Nanobody design against a Botryosphaeriales CFEM domain-containing protein

Target sequence: MKFFTAAAVAALAAFATAYTNDDMPACAKPCIAKASKQVGCGEDDIPCHCDKLQDLTSKAADCVVSGCSDEDLIKTQQVSKDVCNSQ

Starting nanobody: QVKLEESGGGLVQAGGSLRLSCAASGSFIRLFTVGWFRQAPGKEREFVADIVGGKGKTYYADSVKGRFTIYRDNYKNTVYLQMNSLKPEDTAVYYCNAEIIFLFPGYWGQGTQVTVSS

In silico complex, binder last:
């Protein structure tokens, strides 16, 4: 099941370029960095993050939801998906 | 682990209304982007509406705009889909999905049947 949410549809275009980790919103970066250490990953260790997504999410979710606008939450989610799908 | 339980489906005549509920346990629903999807027999699952985590911005498929309303009650840990002016083409199994940062495809409920008779 691919993105059919209106939030995800807004990010989908026929020729859209996938996000990379450099596209991660600034509001989410410190939350992810803190969560990364808590799950035992290096700060920018993308393979480790993608291997431990459930734990990373549980450590970062409140921080990201509290610190990001709705638009940046959607982008954080899409960036994470594109980054981990490229692994 | 997060569990989602849909309810509120049933049989209704065209022009009628139903309210679907997606009750969450195991986490706070406000942290998730929660959406409703539907699947009619022989068709692919399609997006209906969602509500973003946090501040709760809402989005709708064009086919339901003005007729359906998604909203969240954080106290009851539940997302609702109010469906008005129902049409036979709204007949489907409706599924609740909850997605959160990093976690895809998220959590799915088991579905609730909506049948709209003409």
């Amino acid at each position: 099941m691919k993105f059919f949410t209106a939030a995800a549809v807004a990010a989908l275009a026929a020729f859209a370029t996938a996000y990379t980790n450099d596209d991660m919103p600034a509001c989410a970066k410190p939350c992810i960095a803190k969560a990364s250490k808590q799950v035992g990953c290096g700060e920018d260790d993308i393979p480790c993050h993608c291997d431990k997504l459930q734990d990373l999410t549980s450590k970062a979710a409140d921080c990201v939801v509290s610190g990001c606008s709705d638009e940046d939450l959607i982008k954080t989610q899409q960036v994470s998906k594109d980054v981990c799908n490229s692994q | 682990q997060v569990k989602l339980e849909e309810s509120g489906g049933g049989l209704v005549q065209a022009g009628g209304s139903l309210r679907l509920s997606c009750a969450a346990s195991g986490s706070f629903i406000r942290l998730f982007t929660v959406g409703w999807f539907r699947q009619a027999p022989g068709k692919e699952r399609e997006f209906v509406a969602d509500i973003v985590g946090g501040k709760g911005k809402t989005y709708y498929a064009d086919s339901v705009k003005g007729r359906f309303t998604i909203y969240r009650d954080n106290y009851k840990n539940t997302v609702y889909l109010q469906m008005n002016s129902l049409k036979p083409e709204d007949t489907a199994v409706y599924y609740c999905n909850a997605e959160i940062i990093f976690l895809f495809p998220g959590y799915w409920g088991q579905g609730t049947q909506v049948t709209v008779s003409s």

The site was largely helical. The binder's CDR3 lay against a stretch of the target that included I32, L53, T57, V64 and Q77, while CDR1 met target D62 and CDR2 met target D70 and E71. The binder's framework touched the target's N-terminal residues. Numbering runs sequentially along each chain, without an antibody scheme.

All structures and shifts in binding came from a computer model's assessment of predicted interfaces, and none was measured. Each mutant was built on the baseline, the best design up to that point, and compared with it.

The predicted effect of I101W was weaker binding. In CDR3, I101 had rested against target A60 and V64. The mutant could not be placed with confidence, so its contacts were unknown, but the large indole may have been too bulky for that nonpolar patch.

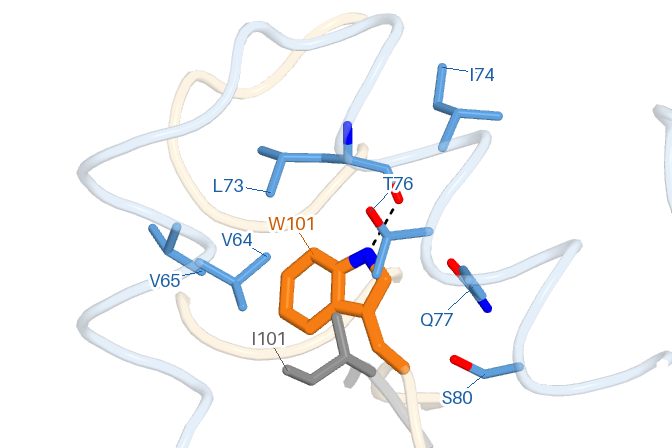
I101W near target V64, L73 and Q77, with the old side chain in gray, the new one in orange and target residues in blue. The close-ups each come from a single predicted structure, whose polar contacts are dashed; the description keeps to bonds found in a majority of the models.

E99G was predicted to push binding downward. E99, in CDR3, had hydrogen-bonded to target Q77, and glycine has no side chain to do so. That loss was a plausible cause, although the model found no reliable arrangement for the complex.

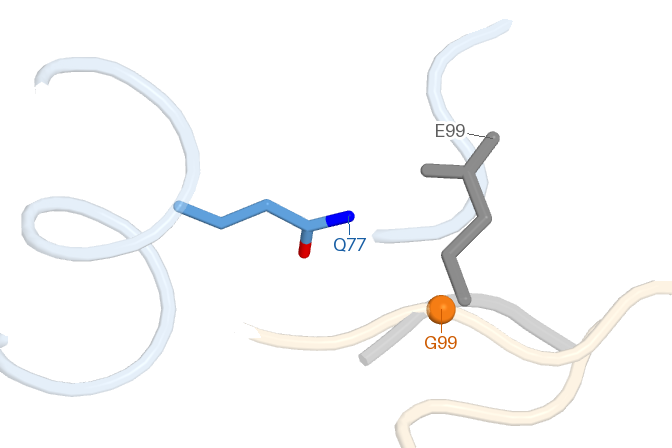
E99G beside target Q77.

The binder was next altered by F104L, which loosened its predicted grip. This CDR3 phenylalanine had lain against target K81. Leucine offers less surface to a lysine's long hydrocarbon stem, which may have mattered, though its placement was uncertain.

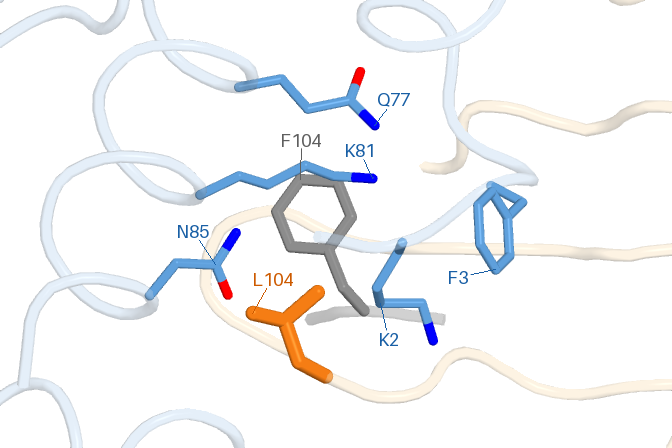
F104L near target Q77, K81 and N85.

The G54E mutant was expected to bind less avidly than the baseline. G54, in CDR2, had only grazed target V65, D70 and L73. No dependable structure emerged, but glutamate would have brought bulk and a negative charge close to that aspartate.

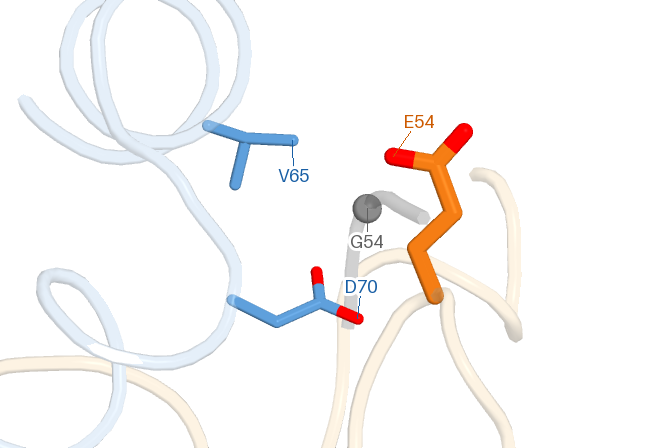
G54E near target V65 and D70.

Swapping in R30K gave a weaker predicted binder. R30, in CDR1, had formed a salt bridge with target D62. Lysine kept the charge, so arginine's reach or forked tip may have counted, but the mutant's position was too uncertain to tell.

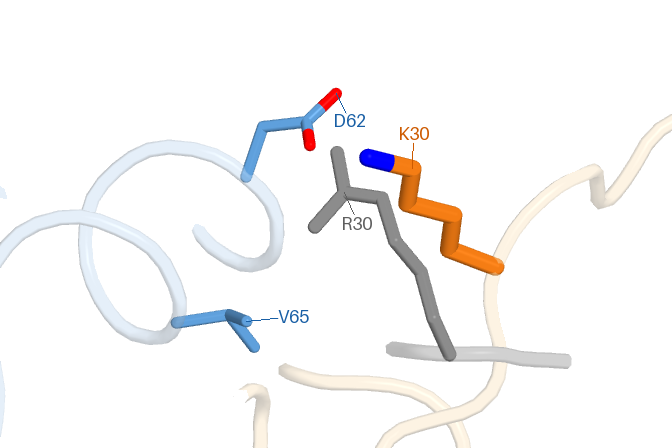
R30K overlaid on the baseline pose, near target D62 and V65.

The expected effect of T33P was that binding weakened. T33, in CDR1, had made only glancing contact with target Q77, and the mutant did not dock convincingly. Proline restricts the backbone and lacks an amide hydrogen, so it may have distorted the loop.

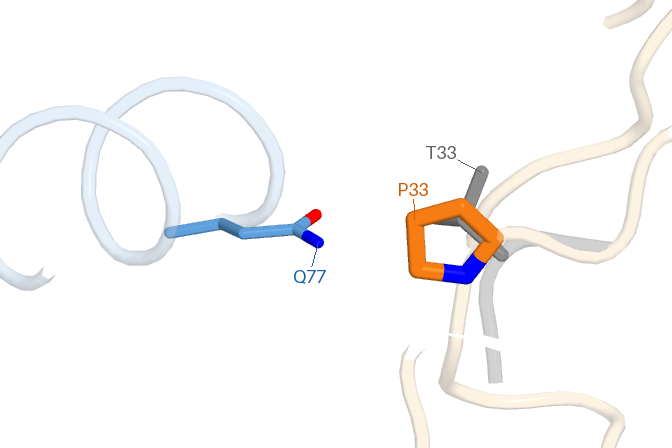
T33P overlaid on the baseline pose, near target Q77.

L103Y moved predicted binding down. L103, in CDR3, had just brushed target T57, which explained little. The larger, more polar tyrosine may have fitted poorly, but there was no trustworthy structure to check.

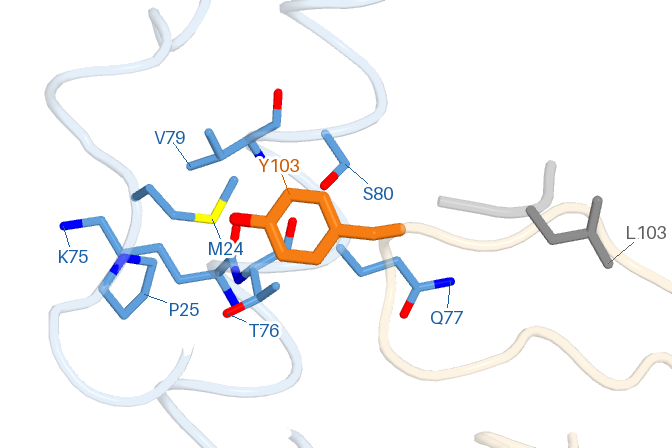
L103Y overlaid on the baseline pose, near target T76, Q77 and S80.

With F104G, the binder's modelled hold slackened. Glycine removed the ring that had met target K81 and probably made CDR3 floppier. How this mutant sat on the target remained unresolved.

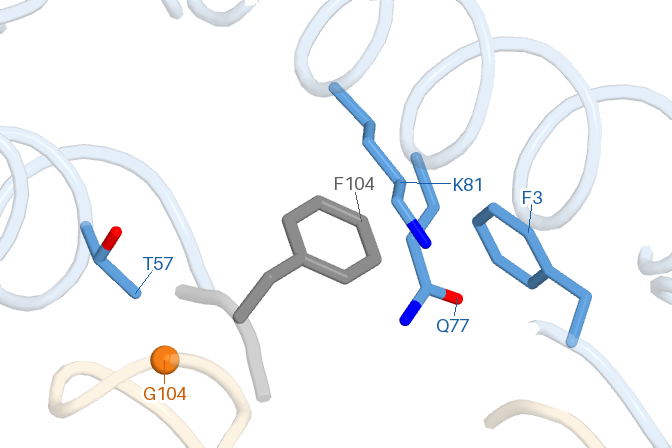
F104G overlaid on the baseline pose, near target Q77 and K81.

The binder carrying E99D was expected to bind less avidly than the baseline. Aspartate kept the charge but is one carbon shorter. Its placement was doubtful, yet together with the glycine result it suggested that the side chain needed to reach target Q77.

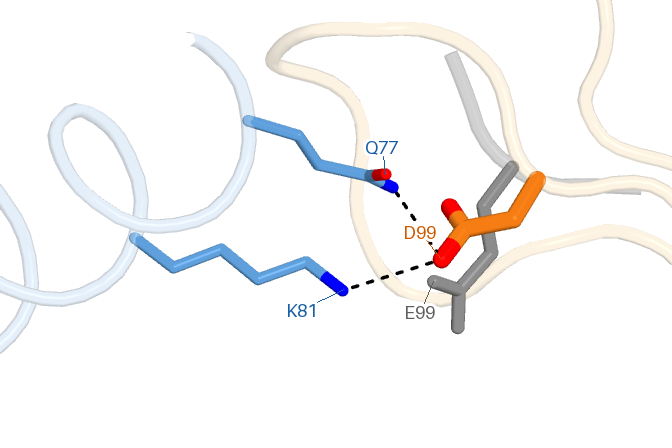
E99D near target Q77 and K81.

With F102Y swapped in, the nanobody ended up a weaker binder in the model. F102, in CDR3, had nestled among target I32, L53, L56, T57 and S80. An added hydroxyl may have been costly in that mostly nonpolar pocket, although no firm pose was obtained.

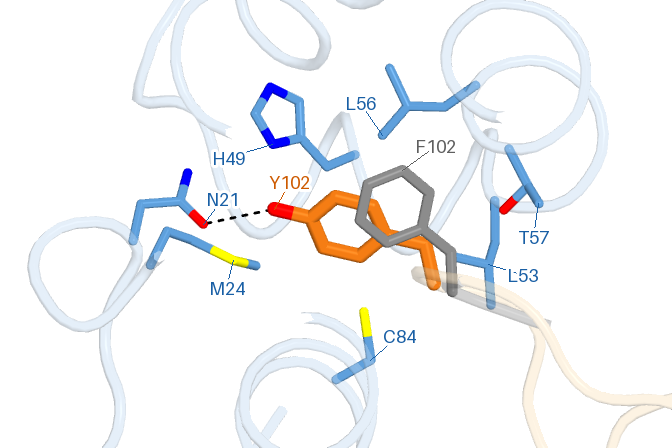
F102Y near target L53, L56 and T57.

The computed result of F104R was weaker binding, again without a settled structure. Arginine would have put a positive charge beside target K81. Since leucine and glycine had also fared worse, loss of the aromatic ring was the simplest shared explanation.

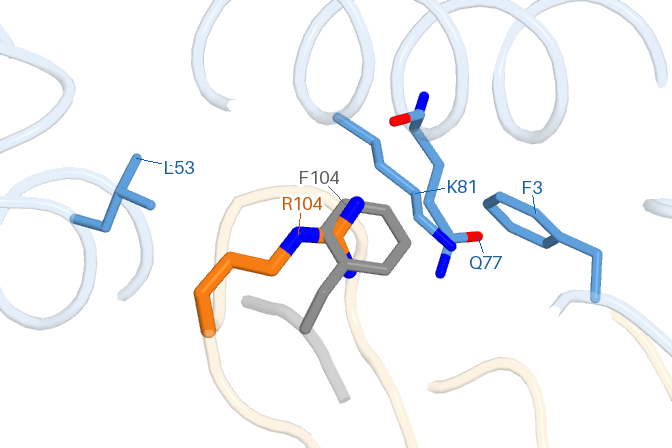
F104R overlaid on the baseline pose, near target L53, Q77 and K81.

T33I pushed predicted binding sharply upward. Where threonine had scarcely reached target Q77, isoleucine sat against target A6 and A7. It is branched like threonine but wholly nonpolar, which probably suited those alanines and, unlike proline, preserved the backbone.

The pose also shifted. Binder I29 gained contact with target S58, and binder R30 met target V65 and hydrogen-bonded to S66. Binder L31 left target V65, binder F47 left target A6, and binder D50 lost its hydrogen bond to target T5. The gain may therefore have reflected the whole reseating. T33I was carried forward into the baseline.

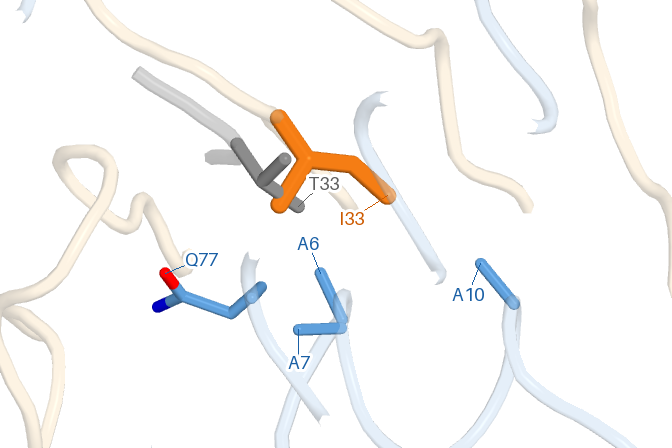
T33I near target A6, A7, A10 and Q77.

Altering the binder by K57I greatly loosened its predicted grip. At this CDR2 position, both residues touched target D70 and hydrogen-bonded to it through the backbone, but only lysine formed a salt bridge with target E71. Losing a positive charge at this acidic patch was the likeliest cause. Elsewhere, binder F47 gained target T5, while binder I29, R30 and F32 lost contacts with target S58, S66 and A7, respectively.

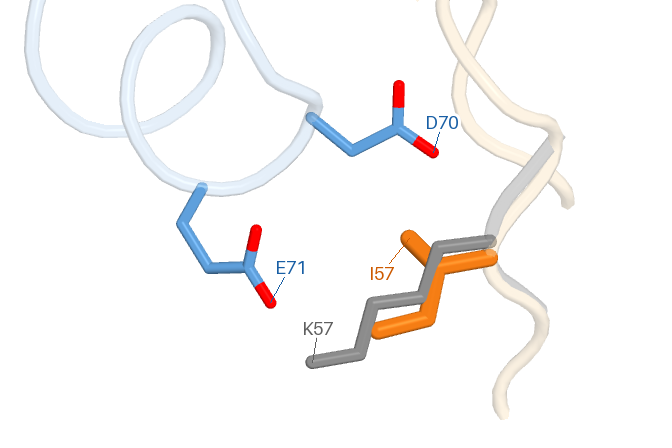
K57I beside target D70 and E71.

The F102L mutant was expected to bind more avidly than the baseline. In the shifted pose, F102 had touched target I32, T57, V64, T76 and S80, with a backbone hydrogen bond to Q77. Leucine kept I32, T57 and that bond, and added a backbone hydrogen bond to target S80.

Nearby, binder E99 gained a salt bridge with target K81, binder I100 met target T57, and binder I101 took over target V64. Binder I29 and R30 lost their links to target S58 and S66. A smaller side chain that was still nonpolar may have let CDR3 settle more closely. F102L joined T33I in the baseline.

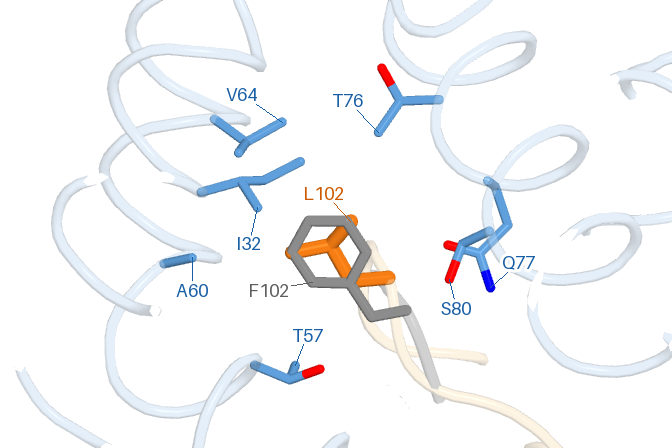
F102L among target I32, T57, V64, Q77 and S80.

Swapping in L103F produced a much weaker predicted binder. By then L103 lay against target L53, Q54 and T57, with a backbone hydrogen bond to Q77. Phenylalanine kept all of these, so the contacts did not explain the drop. Taken with the tyrosine result, it hinted that an aromatic ring fitted this position poorly.

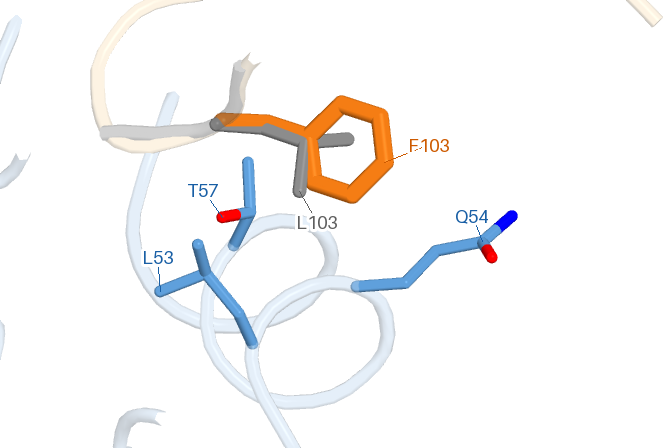
L103F against target L53, Q54 and T57.

The predicted effect of P105L was far weaker binding. Neither residue at this CDR3 position touched the target consistently. However, binder L102 lost its backbone hydrogen bond to target Q77, binder I101 left target V64, and framework F47 left target V9. Proline's rigidity had probably held the loop in shape.

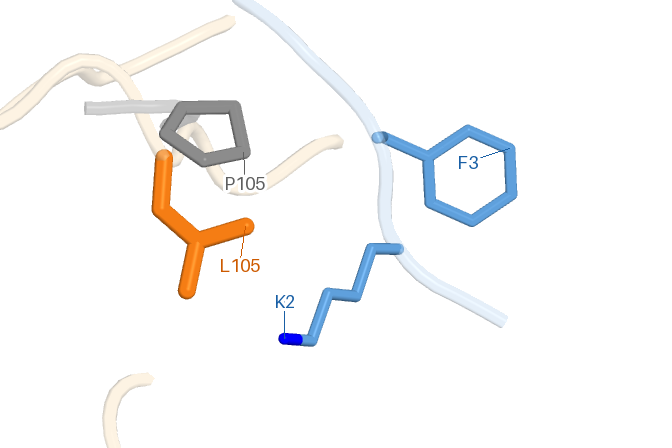
P105L near target K2 and F3.

L31Y drove computed binding steeply downward. L31, in CDR1, had rested on target D62 and V65. Tyrosine kept both and added a hydrogen bond to D62, but the pose moved and binder F47 lost target V9. The larger ring may have displaced the binder at a cost the new bond could not repay.

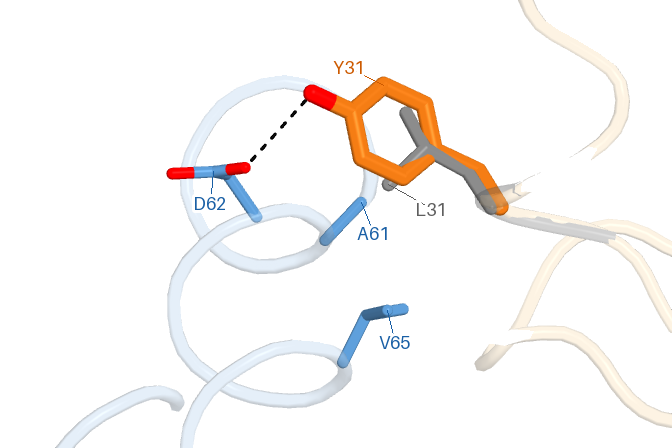
L31Y near target A61, D62 and V65.

The change G56T left the binder's predicted grip much looser. The backbone of G56, in CDR2, had hydrogen-bonded to target D70, whereas threonine only skimmed it. Neighboring K55 lost its own backbone bond to D70, and binder F47 lost target V9. The turn may have needed a conformation that glycine adopts easily and a branched residue resists.

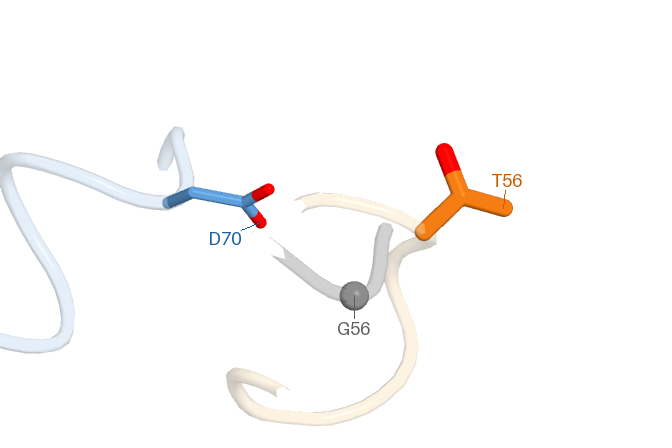
G56T beside target D70.

The L102V mutant was expected to bind far less avidly than the baseline. Leucine had contacted target I32 and T57 and made backbone hydrogen bonds to Q77 and S80, while the valine mutant had no credible pose. Valine is shorter and branches next to the backbone, so it may have underfilled the pocket or disturbed those bonds.

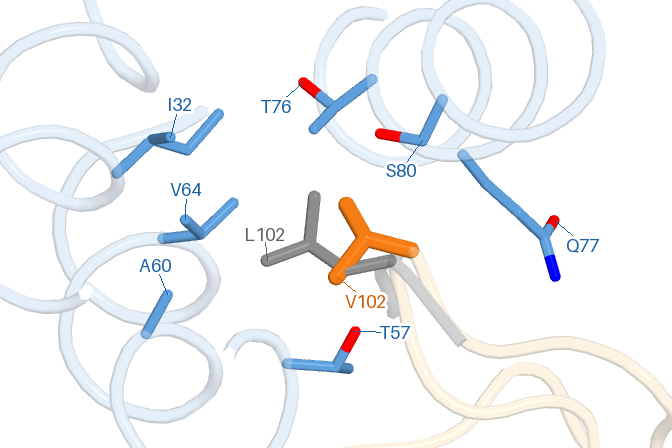
L102V among target I32, T57, Q77 and S80.

The best design overall carried T33I and F102L. It was predicted to bind far better than the starting nanobody, and its interface was modelled with confidence.

Final sequence: QVKLEESGGGLVQAGGSLRLSCAASGSFIRLFIVGWFRQAPGKEREFVADIVGGKGKTYYADSVKGRFTIYRDNYKNTVYLQMNSLKPEDTAVYYCNAEIILLFPGYWGQGTQVTVSS

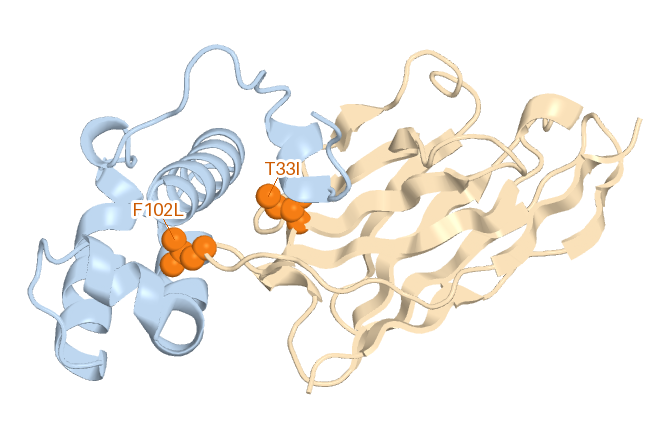
The final complex, with the target in pale blue, the binder in pale orange and the changed side chains, I33 and L102, as orange spheres.

For this target, the predictions favored a nonpolar CDR3 of closely matched size. That meant isoleucine at binder 101 against target V64, V65 and L73, leucine at 102 against target I32 and T57, leucine at 103 against target L53, Q54 and T57, and phenylalanine at 104 beside target K81. In CDR1, they favored isoleucine at 33 against target A6 and A7, and leucine at 31 against target D62 and V65.

Around that core, the model preferred long, complementary charged side chains: binder R30 for target D62, binder K57 for target E71, and binder E99 for target Q77 and K81. Binder G54, G56 and P105 were best retained, probably for clearance and loop shape. The predictions argued against larger aromatics at binder 31, 101, 102 and 103, valine at 102, proline at 33, loss of the ring at 104, and shortening or neutralizing those charged side chains.